Student: The target is an HxlR family transcriptional regulator from Negativicutes, and the sequence shown may be only one domain of it. The binder is a nanobody. Here are the two starting sequences.
Target: MYAFNSKQYECPFDCFIDILKGKWRTTILLLLAQKPQRFAQLQRQIGGISAKVLSENLQVLEANTILHREVYPTVPPTVEYSLTEKGTVLIHIMNDINEWSHTYLINE
Starting nanobody: QVQLVESGGGLVQAGGSLRLSCAASGFSVSNEDMYWYRQAPGKEREWVAAILLDENRKEYADSVKGRFTISRDNAKNTVYLQMNSLKPEDTAVYYCYVEGDDDYWGQGTQVTVSA

Modelled complex:
């Protein structure tokens, strides 16, 4: 058994699944893989997401250190989300899974 | 089409108050970061206030903190700048700004503060 986020898991892979199972979480991560972005920029690119739902998903991803929220002392001050090192490694894994899915699940 | 129209400027005595309005069309003010800038004669445009979508944060330039308040009215699709305790150095053209898929500026509204 493996402990993660106050839950017990049979396999570490199930921790990965739990982090990514939100409807918008993979989309958020893929957008942040392109560049750091502000909340309004993310919401604009994710059609149909409410501010509340976006905030909840960002909080989960931040709480698991997948992304980082930073307040920059620019003029005006800027609040940006970006991938952590952990999030960047996760994106590489996700890209490999996406390619595998295209090859073996979609392309028949 | 994105458009921003400022209004509410005018002549006011030092110590007085004004409320600027920025009426938006082509997008909802509830879905964007919204900004006020100003440009005094012979000076570069400078940032004044922001209302950010992230946690509904309000931010102000040091020169206006405690005197200016930014707000929005989603039903009227309008952003406001309440300016209190006005000083002659607040004299400028005030602009509303939004970063959508491009940079969008209003035409500006003149604020003149006499001694």
């Amino acid at each position: 058994m493996y402990a993660f986020n106050s839950k017990q898991y049979e396999c570490p892979f199930d921790c990965f699944i739990d982090i990514l199972k939100g409807k918008w979480r993979t989309t958020i991560l893929l957008l942040l893989a392109q560049k750091p972005q502000r909340f309004a920029q993310l919401q604009r690119q994710i059609g149909g997401i409410s501010a509340k739902v976006l905030s909840e998903n960002l909080q989960v991803l931040e709480a698991n250190t997948i992304l980082h929220r930073e307040v920059y002392p620019t003029v005006p001050p800027t609040v940006e989300y970006s991938l952590t090192e952990k999030g960047t490694v996760l994106i590489h894994i996700m890209n490999d899974i996406n390619e595998w899915s295209h090859t073996y699940l979609i392309n028949e | 089409q994105v458009q921003l129209v400022e209004s509410g400027g005018g002549l006011v005595q030092a110590g007085g108050s004004l409320r600027l309005s920025c009426a938006a069309s082509g997008f909802s003010v509830s879905n964007e970061d919204m900004y006020w800038y100003r440009q005094a004669p012979g000076k570069e445009r400078e940032w004044v206030a922001a209302i950010l979508l992230d946690e509904n944060r309000k931010e102000y330039a040091d020169s206006v903190k405690g005197r200016f308040t930014i707000s929005r009215d989603n039903a009227k699709n309008t952003v406001y700048l309440q300016m209190n305790s006005l000083k002659p150095e607040d004299t400028a053209v005030y602009y509303c700004y939004v970063e959508g898929d491009d940079d969008y500026w209003g035409q500006g509204t003149q604020v003149t503060v006499s001694a």
Where does the nanobody sit, and how is it held?

Tutor: HxlR proteins are DNA-binding regulators with a winged-helix fold. The site combines helix residues (Phe39, Ala40, Gln43, Arg44, Ala51), strand residues (Arg69, Val71, Thr78, Val79, Tyr81) and loop residues (Arg38, Val75, Pro76, Pro77), so it offers greasy patches beside three arginines. Residues are counted straight along each chain, not by an antibody scheme.

In the starting nanobody, acids face the arginines: Glu32 pairs with the target's Arg44, Asp33 and Glu99 with Arg38, and Asp54 and Glu55 with Arg69. Tyr35, Trp47 and Leu53 cover greasier ground. All of this, including every gain or loss in binding we discuss, is computed from modelled structures, not measured.

Student: What verdict would you give Y35K, in CDR1, for binding the target?

Tutor: Unfavourable; predicted binding goes down sharply, and the reference stays as it is. Tyr35 rests against the target's Pro76. With Lys35 the model gives no interface it can trust. Probably a charged chain is a poor substitute for an aromatic ring against proline.

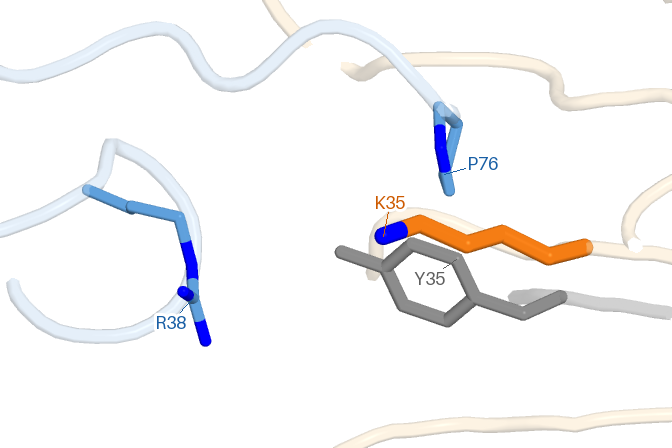
Y35K, with the old side chain in gray, the new one in orange and the target's Arg38 and Pro76 in blue. In every panel, a dashed line is a polar contact in that particular model; the text goes by what most predictions agree on, which may be fewer bonds.

Student: Is the mutant E32Y/Y35M/E59D/E99W expected to be affinity-enhancing or affinity-reducing?

Tutor: Expected to be reducing, by a large margin, so the reference is kept. Glu32 pairs with the target's Arg44 and Glu99 with Arg38, while Tyr35 touches Pro76 and Glu59, in CDR2, touches Pro77. No reliable pose shows what replaces them. Two acids facing arginines are lost, which may matter, but four mutations made together can't be blamed separately.

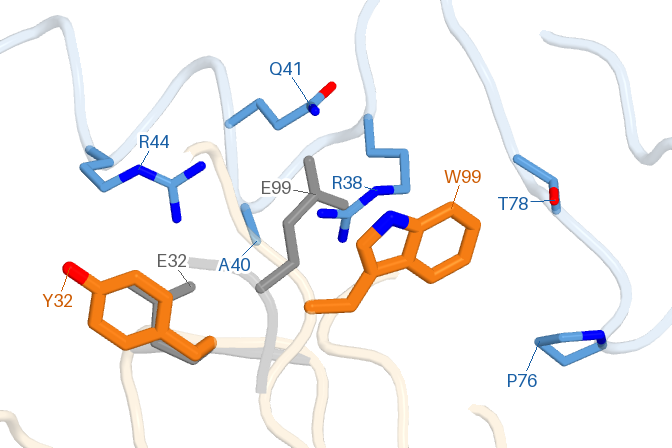
E32Y and E99W laid onto the earlier design's pose, near the target's Arg38, Arg44 and Pro76.

Student: Is L52F/L53N/D54P/G100D likely to strengthen binding?

Tutor: No, it probably weakens it, and badly; the reference is unchanged. Leu53 covers the target's Phe39 and Ala40. Asp54 touches Phe39 and Val79, and both pairs with Arg69 and hydrogen-bonds to Tyr81. Leu52 makes only slight contact, and Gly100, in CDR3, offers a backbone hydrogen bond to Arg44. The mutant's own contacts can't be read with confidence. Proline has no charge to offer Arg69, a plausible part of the loss, though not an isolated one.

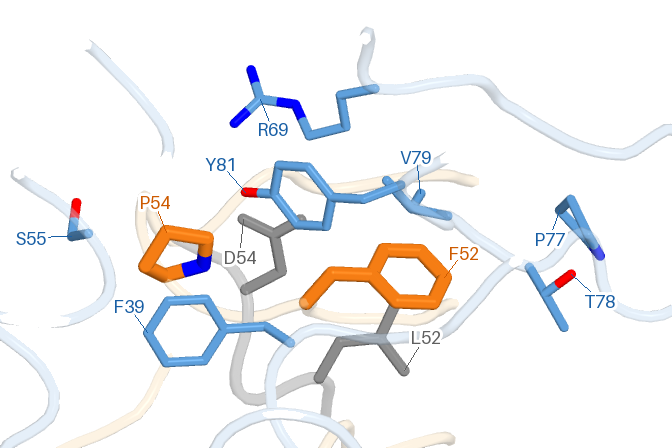
L52F and D54P, near the target's Phe39, Arg69, Pro77 and Tyr81.

Student: How would you classify the effect of E55K, in CDR2, on interface affinity: enhancing, neutral or detrimental?

Tutor: Enhancing, according to the prediction, and the mutant becomes the new reference. That is surprising: Glu55 forms a salt bridge with the target's Arg69, whereas Lys55 lies against that same arginine with a matching charge. The contacts don't explain the gain. Asp54 still pairs with Arg69, so the arginine keeps an acidic partner.

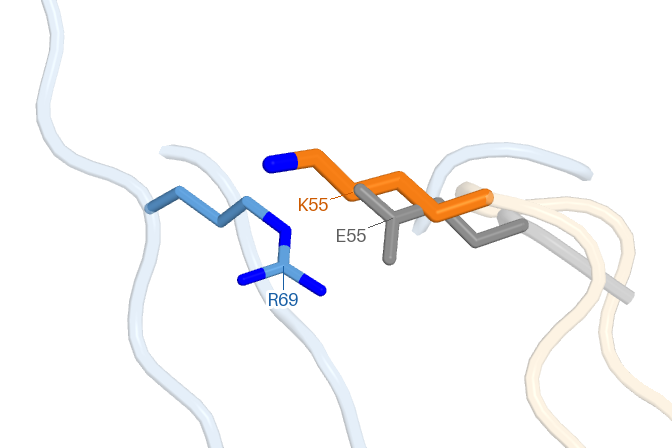
E55K, beside the target's Arg69.

Student: Does E59W leave the binding affinity of the binder intact?

Tutor: No, predicted affinity drops steeply, and the reference, with Lys55, stands. Glu59 touches the target's Pro77. Tryptophan often suits proline, yet here the model settles on no dependable interface. Its bulk may fit poorly in this setting, but the contacts can't confirm that.

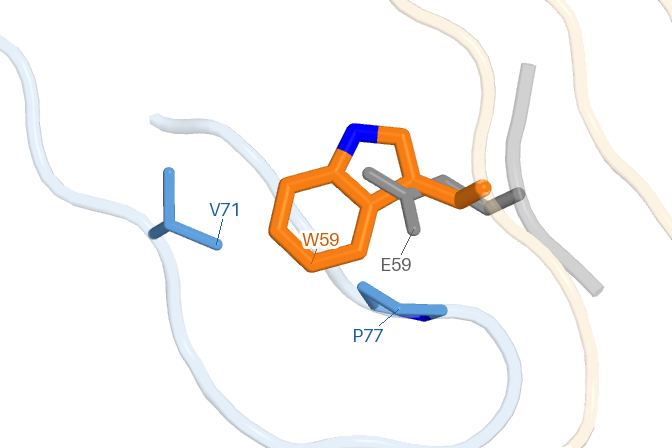
E59W, near the target's Val71 and Pro77.

Student: Compared with the reference, has the N31D/D54Y/K55E/G100L version improved binding to the target?

Tutor: No, predicted binding has declined heavily, so the reference holds. Asp54 gives up its charge facing the target's Arg69, while K55E restores the original glutamate. Asn31 and Gly100 make only light contact with Gln43 and Arg44. Losing Asp54's charge may hurt, but the mutations aren't separated, and the new contacts are unresolved.

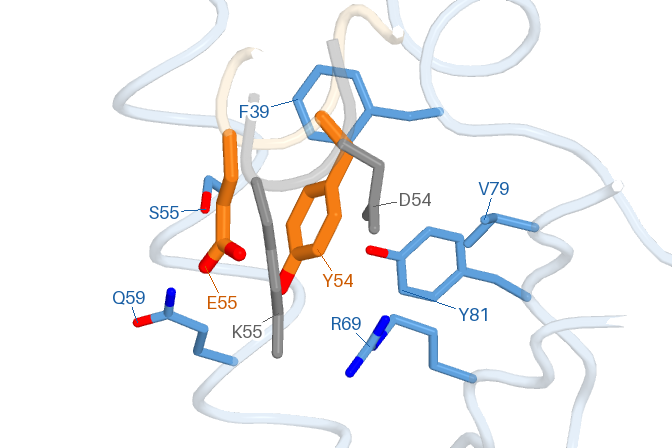
D54Y and K55E, near the target's Phe39, Arg69, Val79 and Tyr81.

Student: What verdict would you give D33G, in CDR1?

Tutor: Unfavourable; binding is predicted to go down a great deal, and the reference remains. Asp33 forms a salt bridge with the target's Arg38. Glycine has no side chain to do so, which probably accounts for at least part of the loss. The model finds no credible replacement contacts.

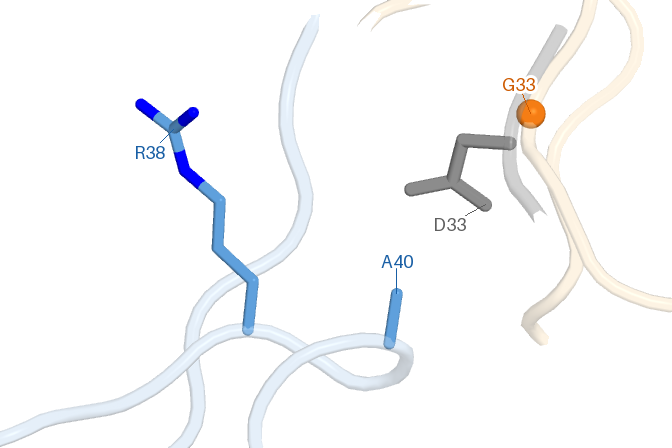
D33G, near the target's Arg38 and Ala40.

Student: Is E99D, in CDR3, expected to be affinity-enhancing or affinity-reducing?

Tutor: Expected to be neither; it comes out about level, so the reference isn't replaced. Glu99 has a salt bridge with the target's Arg38. Asp99 keeps it and adds a hydrogen bond from its own backbone to Arg38. Both side chains are acidic, which likely explains the similar result.

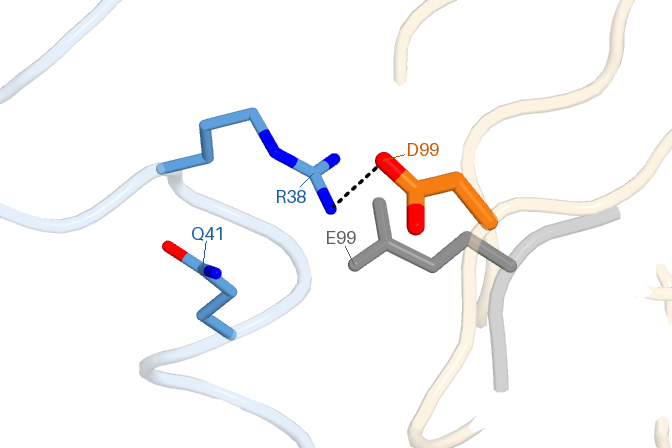
E99D, near the target's Arg38 and Gln41.

Student: Is Y35L/D54Q/K55E/R57E likely to strengthen binding?

Tutor: No, it probably weakens it considerably, and the reference survives. The mutant loses Tyr35's ring beside the target's Pro76 and Asp54's charge facing Arg69. Arg57, which touches Val71 and sits near Arg69, becomes acidic, but that brings no predicted benefit overall. Glutamine is polar but uncharged, so it can't replace Asp54's salt bridge. How much each mutation costs is unknown.

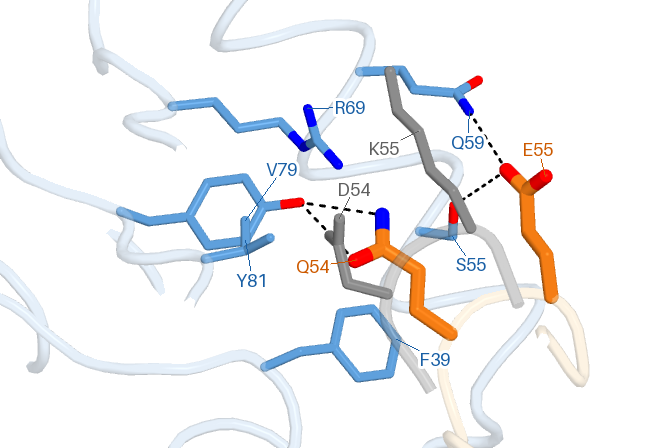
D54Q and K55E, near the target's Phe39, Arg69, Val79 and Tyr81.

Student: How would you classify L53V, in CDR2: enhancing, neutral or detrimental?

Tutor: Detrimental, by prediction, though not drastically so; the reference keeps Leu53. Leucine covers the target's Phe39 and Ala40, while valine keeps only Phe39. Nearby, Asp54 also loses its contact with Val79. The smaller side chain probably covers less of the greasy patch.

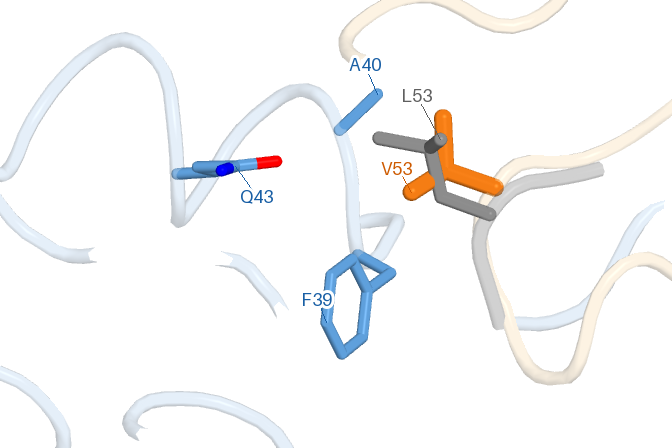
L53V, near the target's Phe39, Ala40 and Gln43.

Student: Does D33K/Y35F/L53F/E99D leave the binding affinity intact?

Tutor: No, affinity is expected to drop severely, and the reference is retained. D33K puts a positive charge where Asp33 pairs with the target's Arg38, so repulsion is a reasonable suspicion. E99D alone is predicted neutral, but Y35F and L53F are untested singly, so the blame can't be settled.

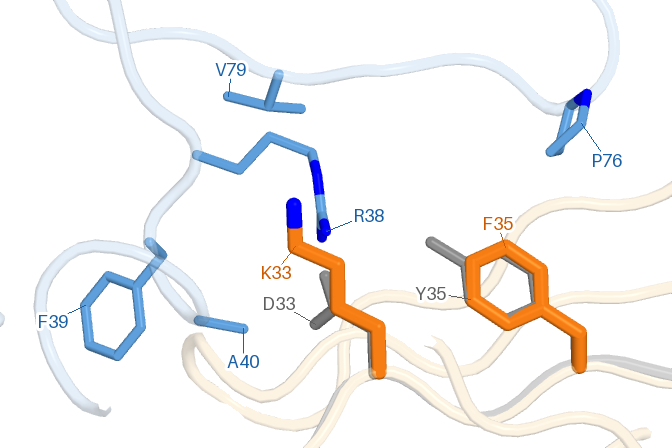
D33K and Y35F laid onto the earlier design's pose, near the target's Arg38 and Pro76.

Student: Against the reference, does N31D/L53A/D54E/R57K show improved binding?

Tutor: No, modelled binding has declined by a wide margin, and the reference stays. D54E and R57K preserve charge, while L53A shrinks the side chain that covers the target's Phe39 and Ala40. That lost greasy surface may contribute, but no trustworthy pose shows which change matters.

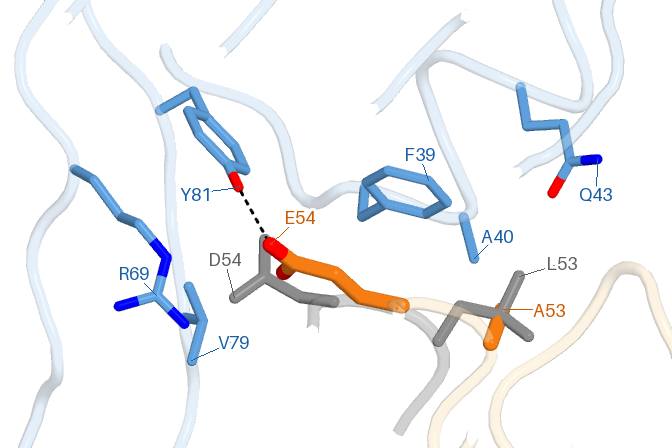
L53A and D54E, near the target's Phe39, Ala40, Arg69 and Tyr81.

Student: What verdict would you give N31D/D54Y/K55R/G100W?

Tutor: Unfavourable; binding is predicted to fall far, leaving the reference in place. K55R keeps the positive charge beside the target's Arg69, but D54Y removes the acid that pairs with it. That is a likely contributor, not a proven one, since Asn31 and Gly100 change as well.

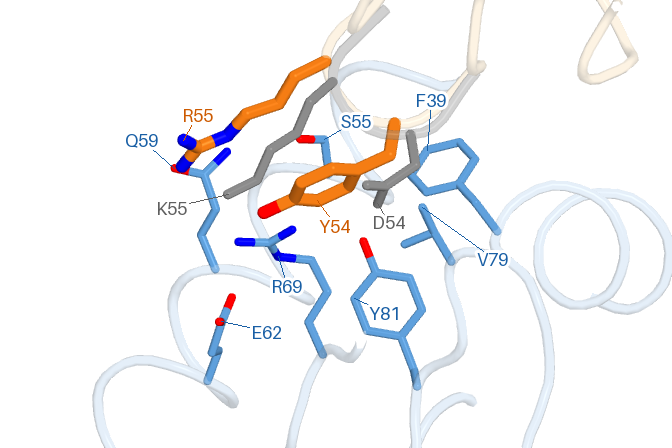
D54Y and K55R, near the target's Phe39, Arg69, Val79 and Tyr81.

Student: Is L53V/R57M/E59W/E99D expected to be affinity-enhancing or affinity-reducing?

Tutor: Expected to be enhancing, and all four mutations pass into the new reference. Val53 now touches both Phe39 and Ala40 of the target. Met57 replaces a positive charge near Arg69 and lies on Val79; Trp59 covers Val71 and Pro77; Asp99 keeps its salt bridge with Arg38. Asp54 loses its contact with Val79. More greasy contact may help, but L53V and E59W were each predicted harmful alone, so the benefit belongs to the combination.

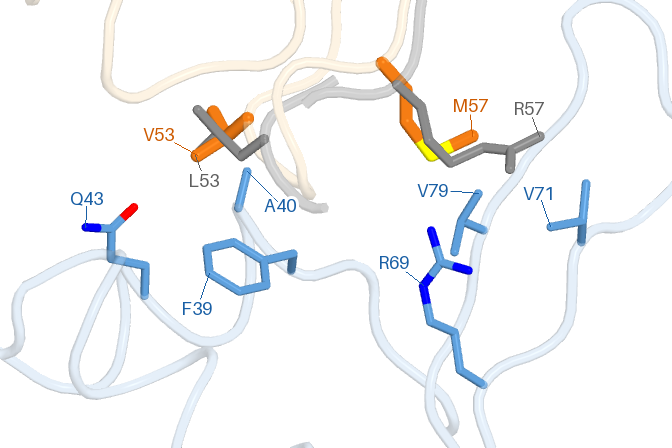
L53V and R57M, near the target's Phe39, Ala40, Val71 and Val79.

Student: Is Y35D likely to strengthen binding?

Tutor: No, it probably weakens it greatly, so the reference is unaltered. Tyr35 still rests on the target's Pro76. Aspartate is small and charged, so it likely can't replace that aromatic contact, and the model offers no firm interface for it.

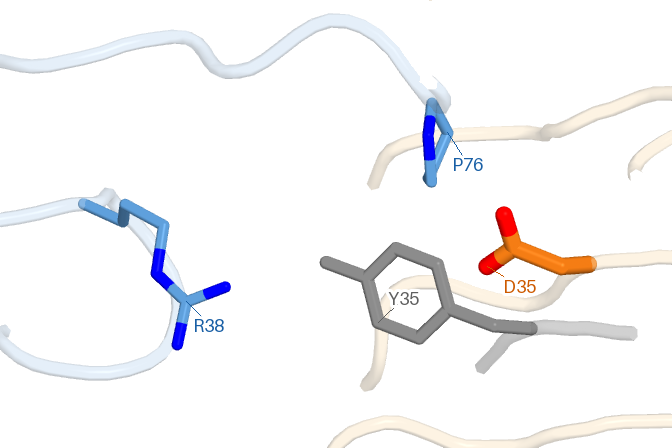
Y35D, near the target's Arg38 and Pro76.

Student: How would you classify G100M, in CDR3: enhancing, neutral or detrimental?

Tutor: Enhancing, by prediction, and this mutant becomes the reference. Gly100 only grazes the target's Arg44, while Met100 lies against it. A longer side chain probably adds contact that glycine can't.

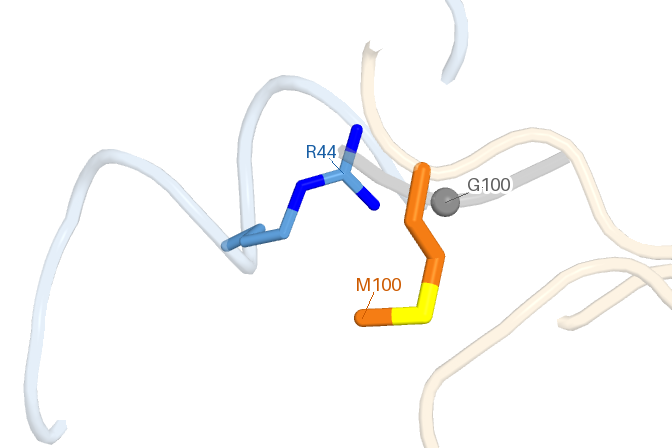
G100M, beside the target's Arg44.

Student: So which design finishes on top?

Tutor: This last mutant, carrying L53V, E55K, R57M, E59W, E99D and G100M. It is predicted to bind far better than the starting nanobody, through a confidently modelled interface.
Final nanobody: QVQLVESGGGLVQAGGSLRLSCAASGFSVSNEDMYWYRQAPGKEREWVAAILVDKNMKWYADSVKGRFTISRDNAKNTVYLQMNSLKPEDTAVYYCYVDMDDDYWGQGTQVTVSA

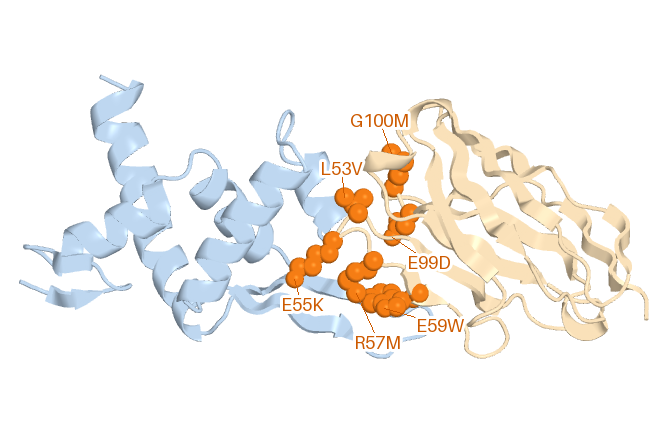
The whole final complex, with the target in pale blue, the binder in pale orange and the side chains that differ from the start as orange spheres.

Student: What does this target want from a binder?

Tutor: The predictions favor acids facing its arginines: Asp33 and Asp99 for Arg38, Glu32 for Arg44, and Asp54 for Arg69. The evidence is firmest at 33, where glycine alone is costly; at 99, aspartate and glutamate serve about equally. Every mutant altering Asp54 or Glu32 fares badly, but always alongside other changes.

They also favor keeping Tyr35 against Pro76, since lysine and aspartate each fail there alone. Position 53 needs a greasy side chain over Phe39: leucine beats valine singly, yet valine works within the winning combination. Met57 and Trp59 suit the Val71, Pro77 and Val79 surface in that same setting, but Trp59 is not a safe swap by itself. At 100, methionine helps against Arg44, while aspartate, leucine and tryptophan appear only in failed combinations.

What to avoid is removing the acid at 33 or putting a charge at 35. Nor should every like charge be ruled out: Lys55 is favored beside Arg69, for reasons the contacts leave open.